# Fitting a helical minibinder to a Sel1 repeat protein

A binder must pay for the water it displaces. That is a delicate problem on a surface that mixes aliphatic side chains, aromatic rings and charged groups, as this site on a Sel1 repeat family protein from Opitutae does. Here a 71-residue minibinder lays two helices against that surface.

Target sequence: MKCLIPIIIIVVASLGPSHRLGATEDANDFIGPVLAAADSGNATAQALVGTMYYYGYGLNQDYKKAFFWYKLAAEFGEVSAQATLGRMYYLGHAVRQDLVQAHKWYDIASINGHEDAGSYRHRVSEKMSHDQIIEAQELAASWIYKFKN

Starting binder: MEEIEEKEEELEELIKLFFSELAIVYRKLKKAENADDKTKKEIKKLFNSLARLFLADIDRLMSKIDFEKDE

Co-folded model of the target and the binder:
Amino acid sequence: MKCLIPIIIIVVASLGPSHRLGATEDANDFIGPVLAAADSGNATAQALVGTMYYYGYGLNQDYKKAFFWYKLAAEFGEVSAQATLGRMYYLGHAVRQDLVQAHKWYDIASINGHEDAGSYRHRVSEKMSHDQIIEAQELAASWIYKFKN
Amino acid sequence: MEEIEEKEEELEELIKLFFSELAIVYRKLKKAENADDKTKKEIKKLFNSLARLFLADIDRLMSKIDFEKDE
């Protein structure tokens, strides 16, 4: 399974040798514009802010704030955030474990083109009752209908 | 026993590397923002595309580790 790391390395190399070194003091210049974009509704930026809080990159690590930003990104259609939200519910990370919500968000992510979310949804379903699976499917269908309209 | 914790630490270091590289790309594109409005829009689109690829990679790597625990 291929990682996108080589793509990022190729892009950085094409920008010239004097810029291969990371500039830790300039990290804040990148974070401010991303926070501003997230505040104005950019779903990709919202997911980046969620990841920054999750790992403590440029921001003090805060799993509850990470969950807030990932949830917002997922609601605005960011597909990787939809899968991340499903995983957070599955693990009970920053929120109480909720297999119905985990299944729902993996279902949404899979329908929106996430290659692996269907497999993850199946693994979650192995821990669920039939009634819980039906509930999760109905919640996902309802969300998708509202999102399109 | 400690293998999963080592993989999680490696992922955390990799994510910090990804953010550092994304910040370098942003700085390069920001310097090109002295161009006209059309070029500025194309730079923003490029950054968003790279950010989406980065987010997809992080999600895939995190999910592999977390679901390996359930094997």
């Amino acid at each position: 399974m291929k990682c996108l790391i080589p793509i990022i390395i190729i892009v950085v190399a094409s920008l010239g040798p004097s810029h291969r070194l990371g500039a830790t003091e300039d990290a804040n210049d990148f974070i401010g514009p991303v926070l501003a974009a997230a505040d104005s509704g950019n779903a990709t930026a919202q997911a980046l802010v969620g990841t920054m809080y999750y790992y403590g990159y440029g921001l003090n690590q805060d799993y509850k704030k990470a969950f807030f930003w990932y949830k917002l990104a997922a609601e605005f259609g960011e597909v990787s955030a939809q899968a991340t939200l499903g995983r957070m519910y599955y693990l009970g990370h920053a929120v109480r474990q909720d297999l119905v919500q985990a299944h729902k968000w993996y279902d949404i992510a899979s329908i929106n083109g996430h290659e692996d979310a269907g497999s993850y949804r199946h693994r979650v379903s192995e821990k669920m009752s039939h009634d819980q699976i039906i509930e999760a499917q109905e919640l996902a269908a309802s969300w998708i209908y509202k999102f399109k309209n | 026993m400690e293998e999963i914790e080592e993989k999680e630490e490696e992922l955390e270091e990799l994510i910090k590397l990804f953010f550092s590289e994304l910040a370098i790309v942003y700085r390069k594109l920001k310097k090109a923002e002295n161009a006209d409005d059309k070029t500025k829009k194309e730079i923003k689109k490029l950054f968003n595309s790279l950010a989406r690829l980065f987010l997809a990679d992080i999600d895939r790597l995190m999910s592999k580790i977390d679901f390996e625990k359930d094997e």

All structures and effects come from computation, and none has been measured in an experiment. Each design carries a mutation of the working design, the best binder so far, and is compared with it.

## 1. Leu55 to Asn

Binder Leu55, in the second helix, rests against target Ala47 and Leu48. With Asn in its place, the modelled interaction gets stronger, and this becomes the working design. Asn keeps both contacts and hydrogen bonds to the backbone of target Thr44, which probably explains the gain. Elsewhere, binder Arg27 forms a salt bridge with target Asp29.

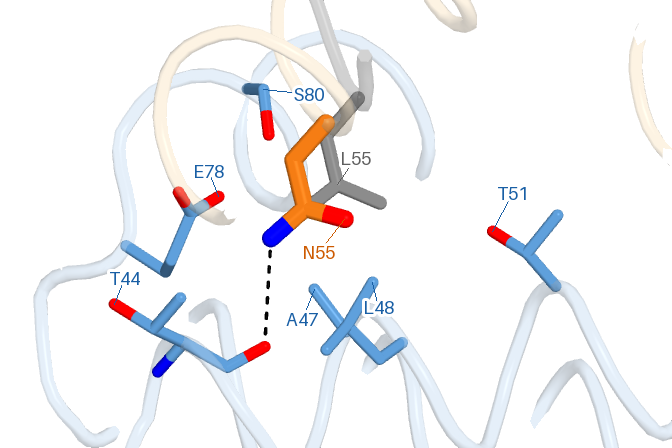
Binder Leu55 to Asn near target Thr44, Ala47 and Leu48, with the old side chain gray, the new one orange and target residues blue. Here and below, any dashes link polar atoms that lie close in one sampled model; the discussion ignores those that don't recur across predictions.

## 2. Asn55 to Val

Val now replaces the Asn that links the binder to target Thr44, Ala47 and Leu48. The mutation is expected to hurt, so Asn stays. Val touches Ala47 and Leu48 but, like Leu, has no side-chain group for the hydrogen bond. Nonpolar contact alone seems to be worth less here.

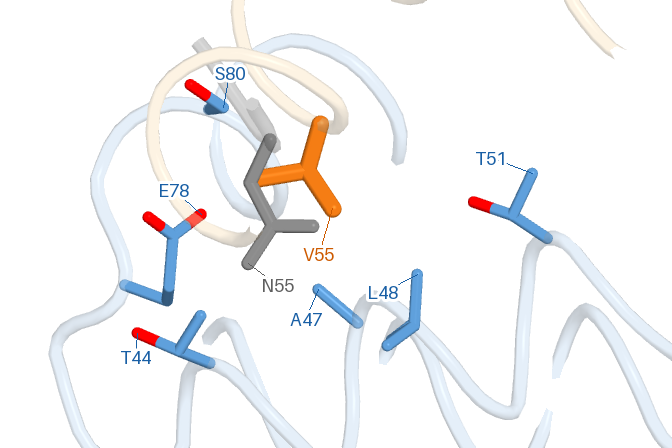
Binder Asn55 to Val beside target Thr44, Ala47 and Leu48.

## 3. Asp59 to Ile

Binder Asp59, in the second helix, hydrogen bonds to target Thr84 and His114 and pairs with Arg87. Substituting Ile makes the modelled interaction much weaker. Ile lies against target Ser80, Ala83, Thr84 and Arg87, but the polar bonds disappear, as does the one from binder Ser63 to Arg87. It likely covers polar groups without satisfying them.

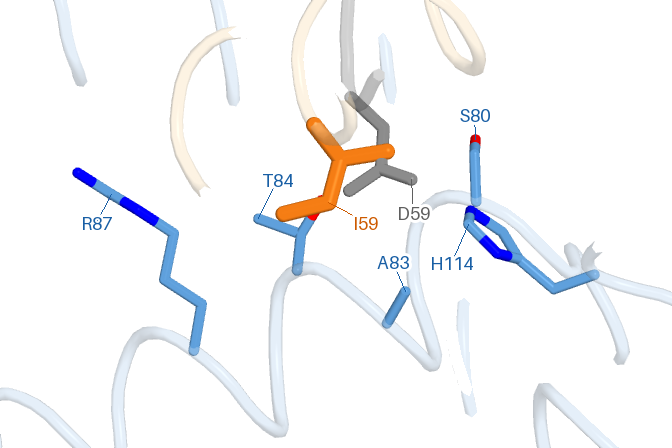
Binder Asp59 to Ile among target Ser80, Ala83, Thr84, Arg87 and His114.

## 4. Leu11 to Met

In the binder's first helix, Leu11 only grazes target Tyr55. Met leaves the modelled interaction essentially unchanged, and Leu is retained. The new side chain has no persistent target contact, so this flexible substitute apparently neither adds nor removes much.

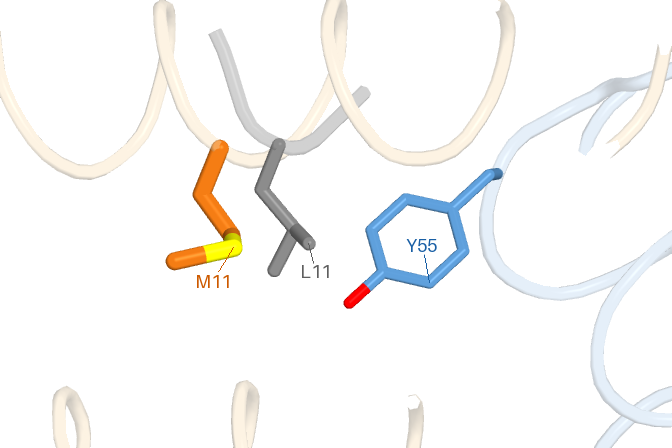
Binder Leu11 to Met near target Tyr55.

## 5. Leu11 to Tyr

The same binder Leu, at the fringe of target Tyr55, becomes Tyr. This is expected to hurt badly. Tyr finds no lasting contact either, and binder Met62 loses touch with target Tyr54. A rigid ring may disturb neighboring side chains where Met can adapt, though the contacts do not explain so large a loss.

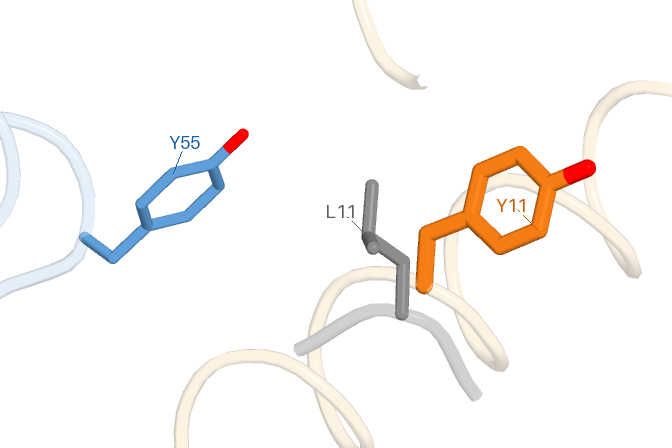
Binder Leu11 to Tyr near target Tyr55.

## 6. Ile15 to Tyr

One helical turn along, binder Ile15 sits directly against target Tyr55. When it becomes Tyr, the modelled interaction gets far weaker. The binder can no longer be placed reliably, so there are no new contacts to interpret. The ring may simply not fit the space Ile occupies.

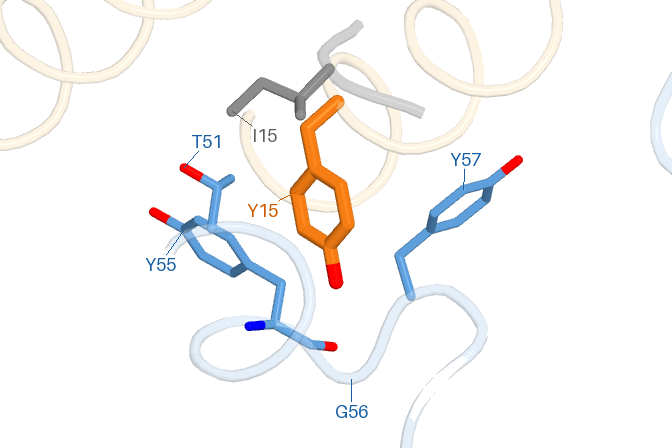
Binder Ile15 to Tyr with target Thr51, Tyr55, Gly56 and Tyr57.

## 7. Phe67 to Arg

Late in the second helix, binder Phe67 nestles among target Arg87, Tyr90, Tyr106, Tyr120 and Arg123. Arg here is expected to hurt. It gives up that packing and brings a positive charge close to Arg123, so lost contact and repulsion probably both contribute.

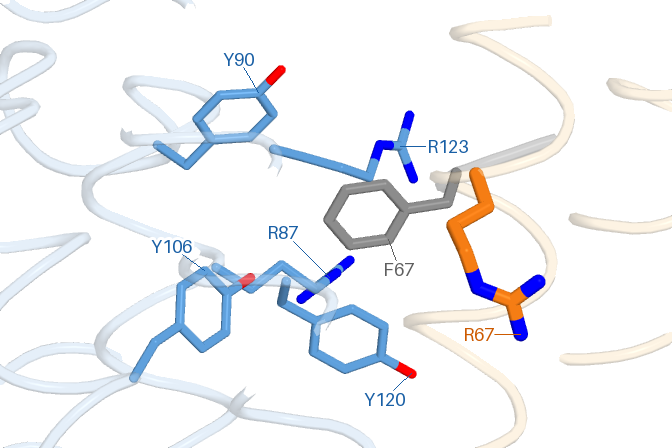
Binder Phe67 to Arg among target Arg87, Tyr90, Tyr106, Tyr120 and Arg123.

## 8. Ile15 to Leu

Binder Ile15, against target Tyr55, is exchanged for its isomer Leu. The modelled interaction weakens sharply. Leu still touches Tyr55, but binder Glu12 no longer does, and the bridge from binder Arg27 to target Asp29 breaks. With both Tyr and Leu disfavored, the exact shape of Ile seems to matter, though the contacts leave the reason uncertain.

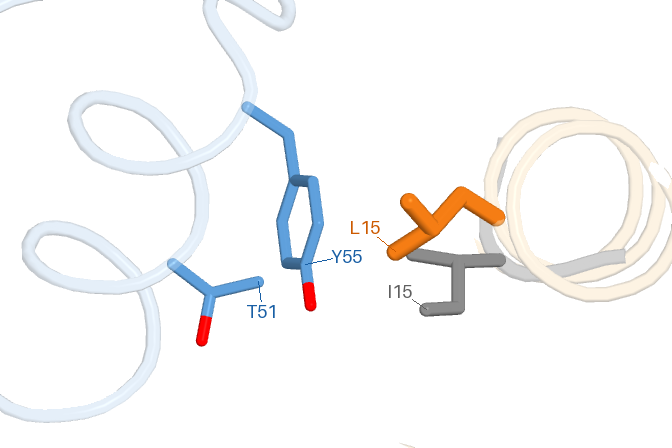
Binder Ile15 to Leu beside target Thr51 and Tyr55.

## 9. Ala51 to Phe

Binder Ala51, in the second helix, just brushes target Thr44 and Leu48. Enlarging it to Phe is expected to hurt considerably. The ring reaches target Phe30, Val34, Thr44 and Leu48, while binder Phe47 loses Phe30 and binder Asn55 loses Leu48. It probably wedges into space its neighbors need, so added contact need not mean a better fit.

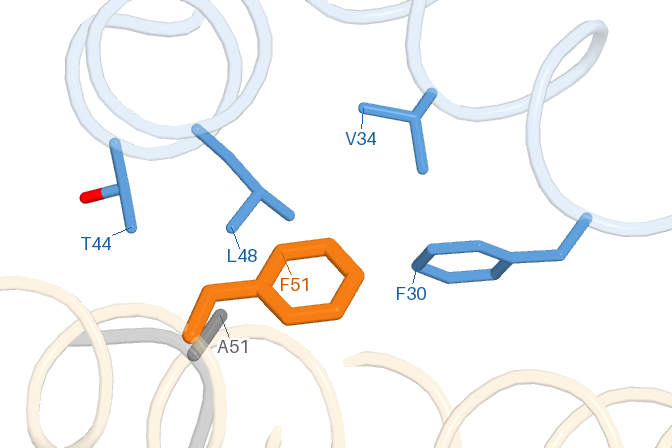
Binder Ala51 to Phe among target Phe30, Val34, Thr44 and Leu48.

## 10. Ala23 to Lys

Ala23 of the binder's first helix lies against target Phe30. Lys gives a weaker modelled interaction. It preserves that contact but gains no salt bridge, and binder Arg27 packs less closely with target Asp29. A long, charged side chain may be awkward where a methyl group suffices.

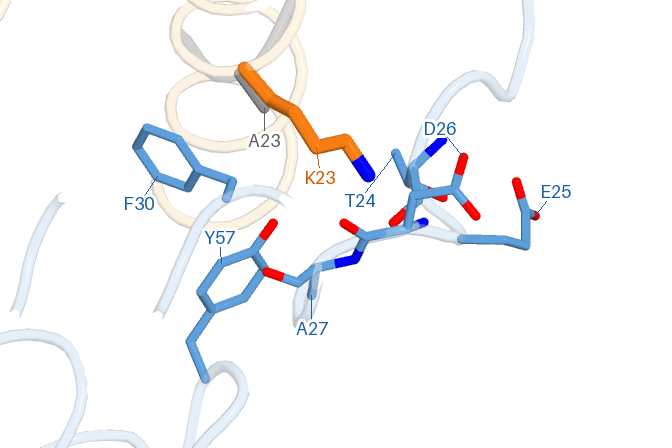
Binder Ala23 to Lys near target Glu25, Asp26, Phe30 and Tyr57.

## 11. Ala56 to Ile

Binder Ala56, in the second helix, makes only glancing contact with target Ser80. On mutation to Ile, the modelled interaction gets much weaker. Ile scarcely meets Ser80 either, while binder Asp59 and Ser63 lose their polar bonds to target Arg87. The extra bulk plausibly unsettles the network that Asp59 to Ile also disrupts.

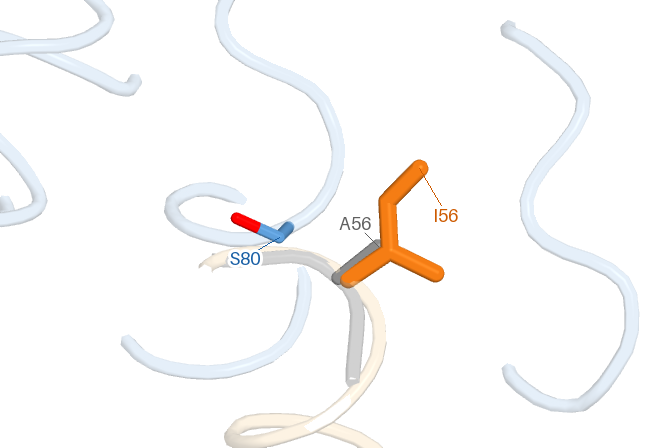
Binder Ala56 to Ile near target Ser80.

## 12. Phe54 to His

From the second helix, binder Phe54 leans on target Leu48. Changing it to His is expected to hurt. The smaller, more polar ring holds no stable target contact, suggesting that it is a poor partner for this oily patch.

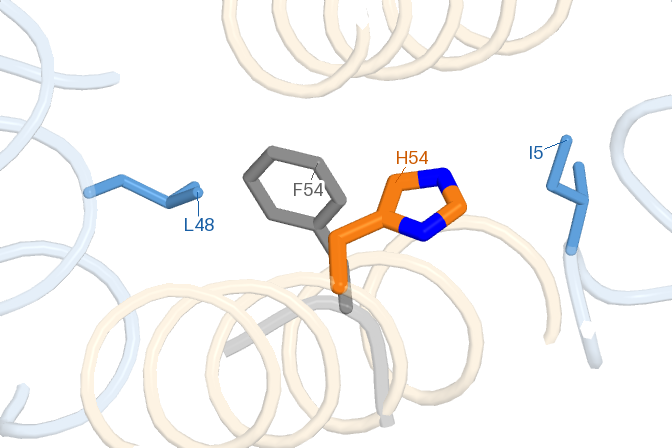
Binder Phe54 to His near target Ile5 and Leu48.

## 13. Asp70 to Glu

Near the binder's C terminus, Asp70 touches and hydrogen bonds to target Tyr90. Glu makes no appreciable difference to the modelled interaction, so Asp remains. Glu keeps Tyr90 and forms salt bridges with target Arg123 and Lys127, while binder Arg27 loses target Asp29. These changes may cancel, and Asp can also reach Lys127 in the starting model.

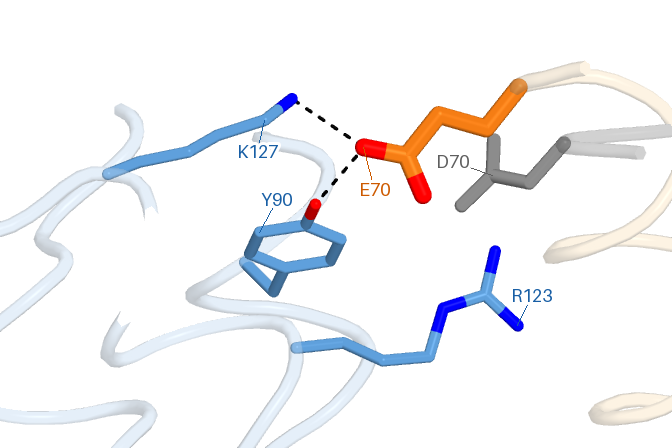
Binder Asp70 to Glu with target Tyr90, Arg123 and Lys127.

## 14. Ile58 to Ala

Binder Ile58, in the second helix, has marginal contact with target Thr51. Trimming it to Ala is expected to help, and this becomes the working design. Ala has no sustained target contact, but binder Lys16 gains a hydrogen bond to the backbone of target Tyr55, while binder Met62 leaves target Arg87. The benefit is probably indirect: less bulk may let the helices settle better.

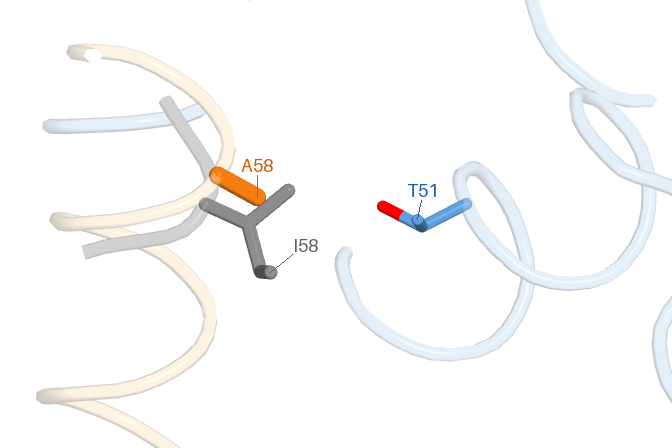
Binder Ile58 to Ala near target Thr51.

## 15. Met62 to Gln

Binder Met62, a turn further on, lies against target Tyr54 and Tyr55. With Gln, the modelled interaction gets weaker. Gln hydrogen bonds to Tyr55 and touches target Arg87, but the packing against both rings is gone, and binder Glu12 and Lys16 also lose Tyr55. The new bond apparently cannot repay those losses.

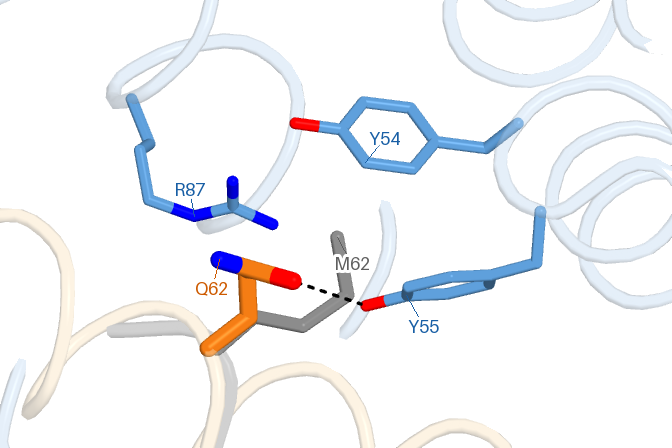
Binder Met62 to Gln beside target Tyr54, Tyr55 and Arg87.

## 16. Phe54 to Tyr

In the working design, binder Phe54 contacts target Leu48 and Thr51. Adding a hydroxyl to make Tyr is expected to hurt greatly. Tyr keeps no steady hold on the target, the binder shifts, and its Lys16 loses target Tyr55. As with His, a polar group seems ill suited here, and the hydroxyl may also lack room.

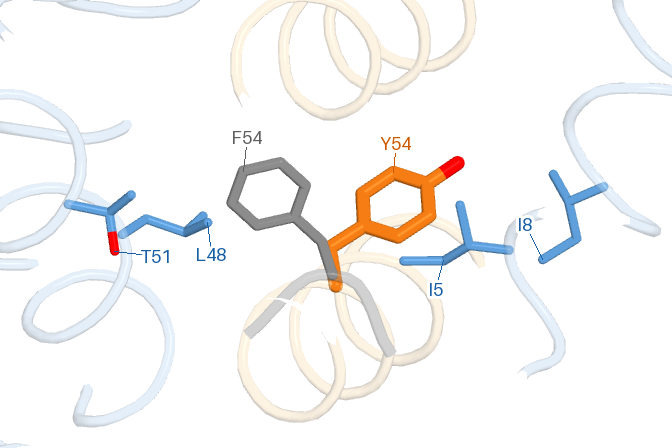
Binder Phe54 to Tyr near target Ile5, Ile8, Leu48 and Thr51.

## What the predictions favor

The best binder overall is design 14, which carries Leu55 to Asn and Ile58 to Ala. Its modelled interaction is much stronger than that of the starting binder, and its interface is predicted with confidence.

Final binder: MEEIEEKEEELEELIKLFFSELAIVYRKLKKAENADDKTKKEIKKLFNSLARLFNADADRLMSKIDFEKDE

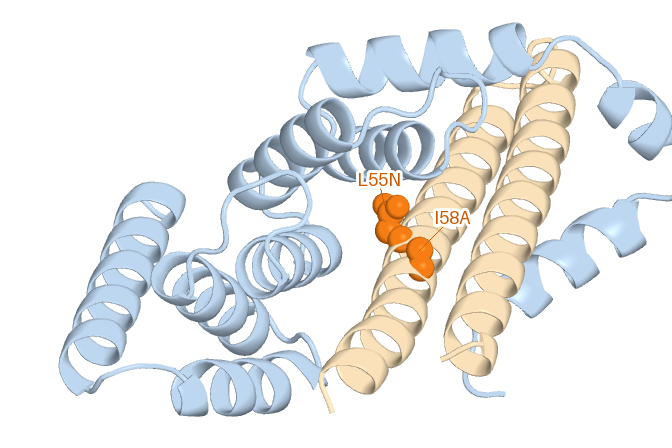
The final complex, with the target pale blue, the binder pale orange and the side chains that differ from the start as orange spheres.

The predictions favor closely fitted nonpolar side chains at binder positions 15, 54, 62 and 67. Ile15 and Met62 meet target Tyr55, Phe54 covers target Leu48 and Thr51, and Phe67 sits among target Tyr90, Tyr106 and Tyr120. Binder Phe19, Leu22, Tyr26 and Phe47 add further packing, though no mutation tests them.

Polar side chains are favored where they have specific partners: binder Asn55 for the backbone of target Thr44, and binder Asp59 for target Thr84, Arg87 and His114. Binder position 70 accepts either Asp or Glu, and position 11 either Leu or Met. Small Ala is preferred over the alternatives tried at binder positions 23, 51, 56 and 58.

The models argue against adding bulk at those Ala sites, Tyr at position 11, reshaping Ile15, polar replacements for Phe54 or Met62, and a positive charge at position 67. They also disfavor trading the hydrogen bonds of binder Asn55 or Asp59 for nonpolar contact alone.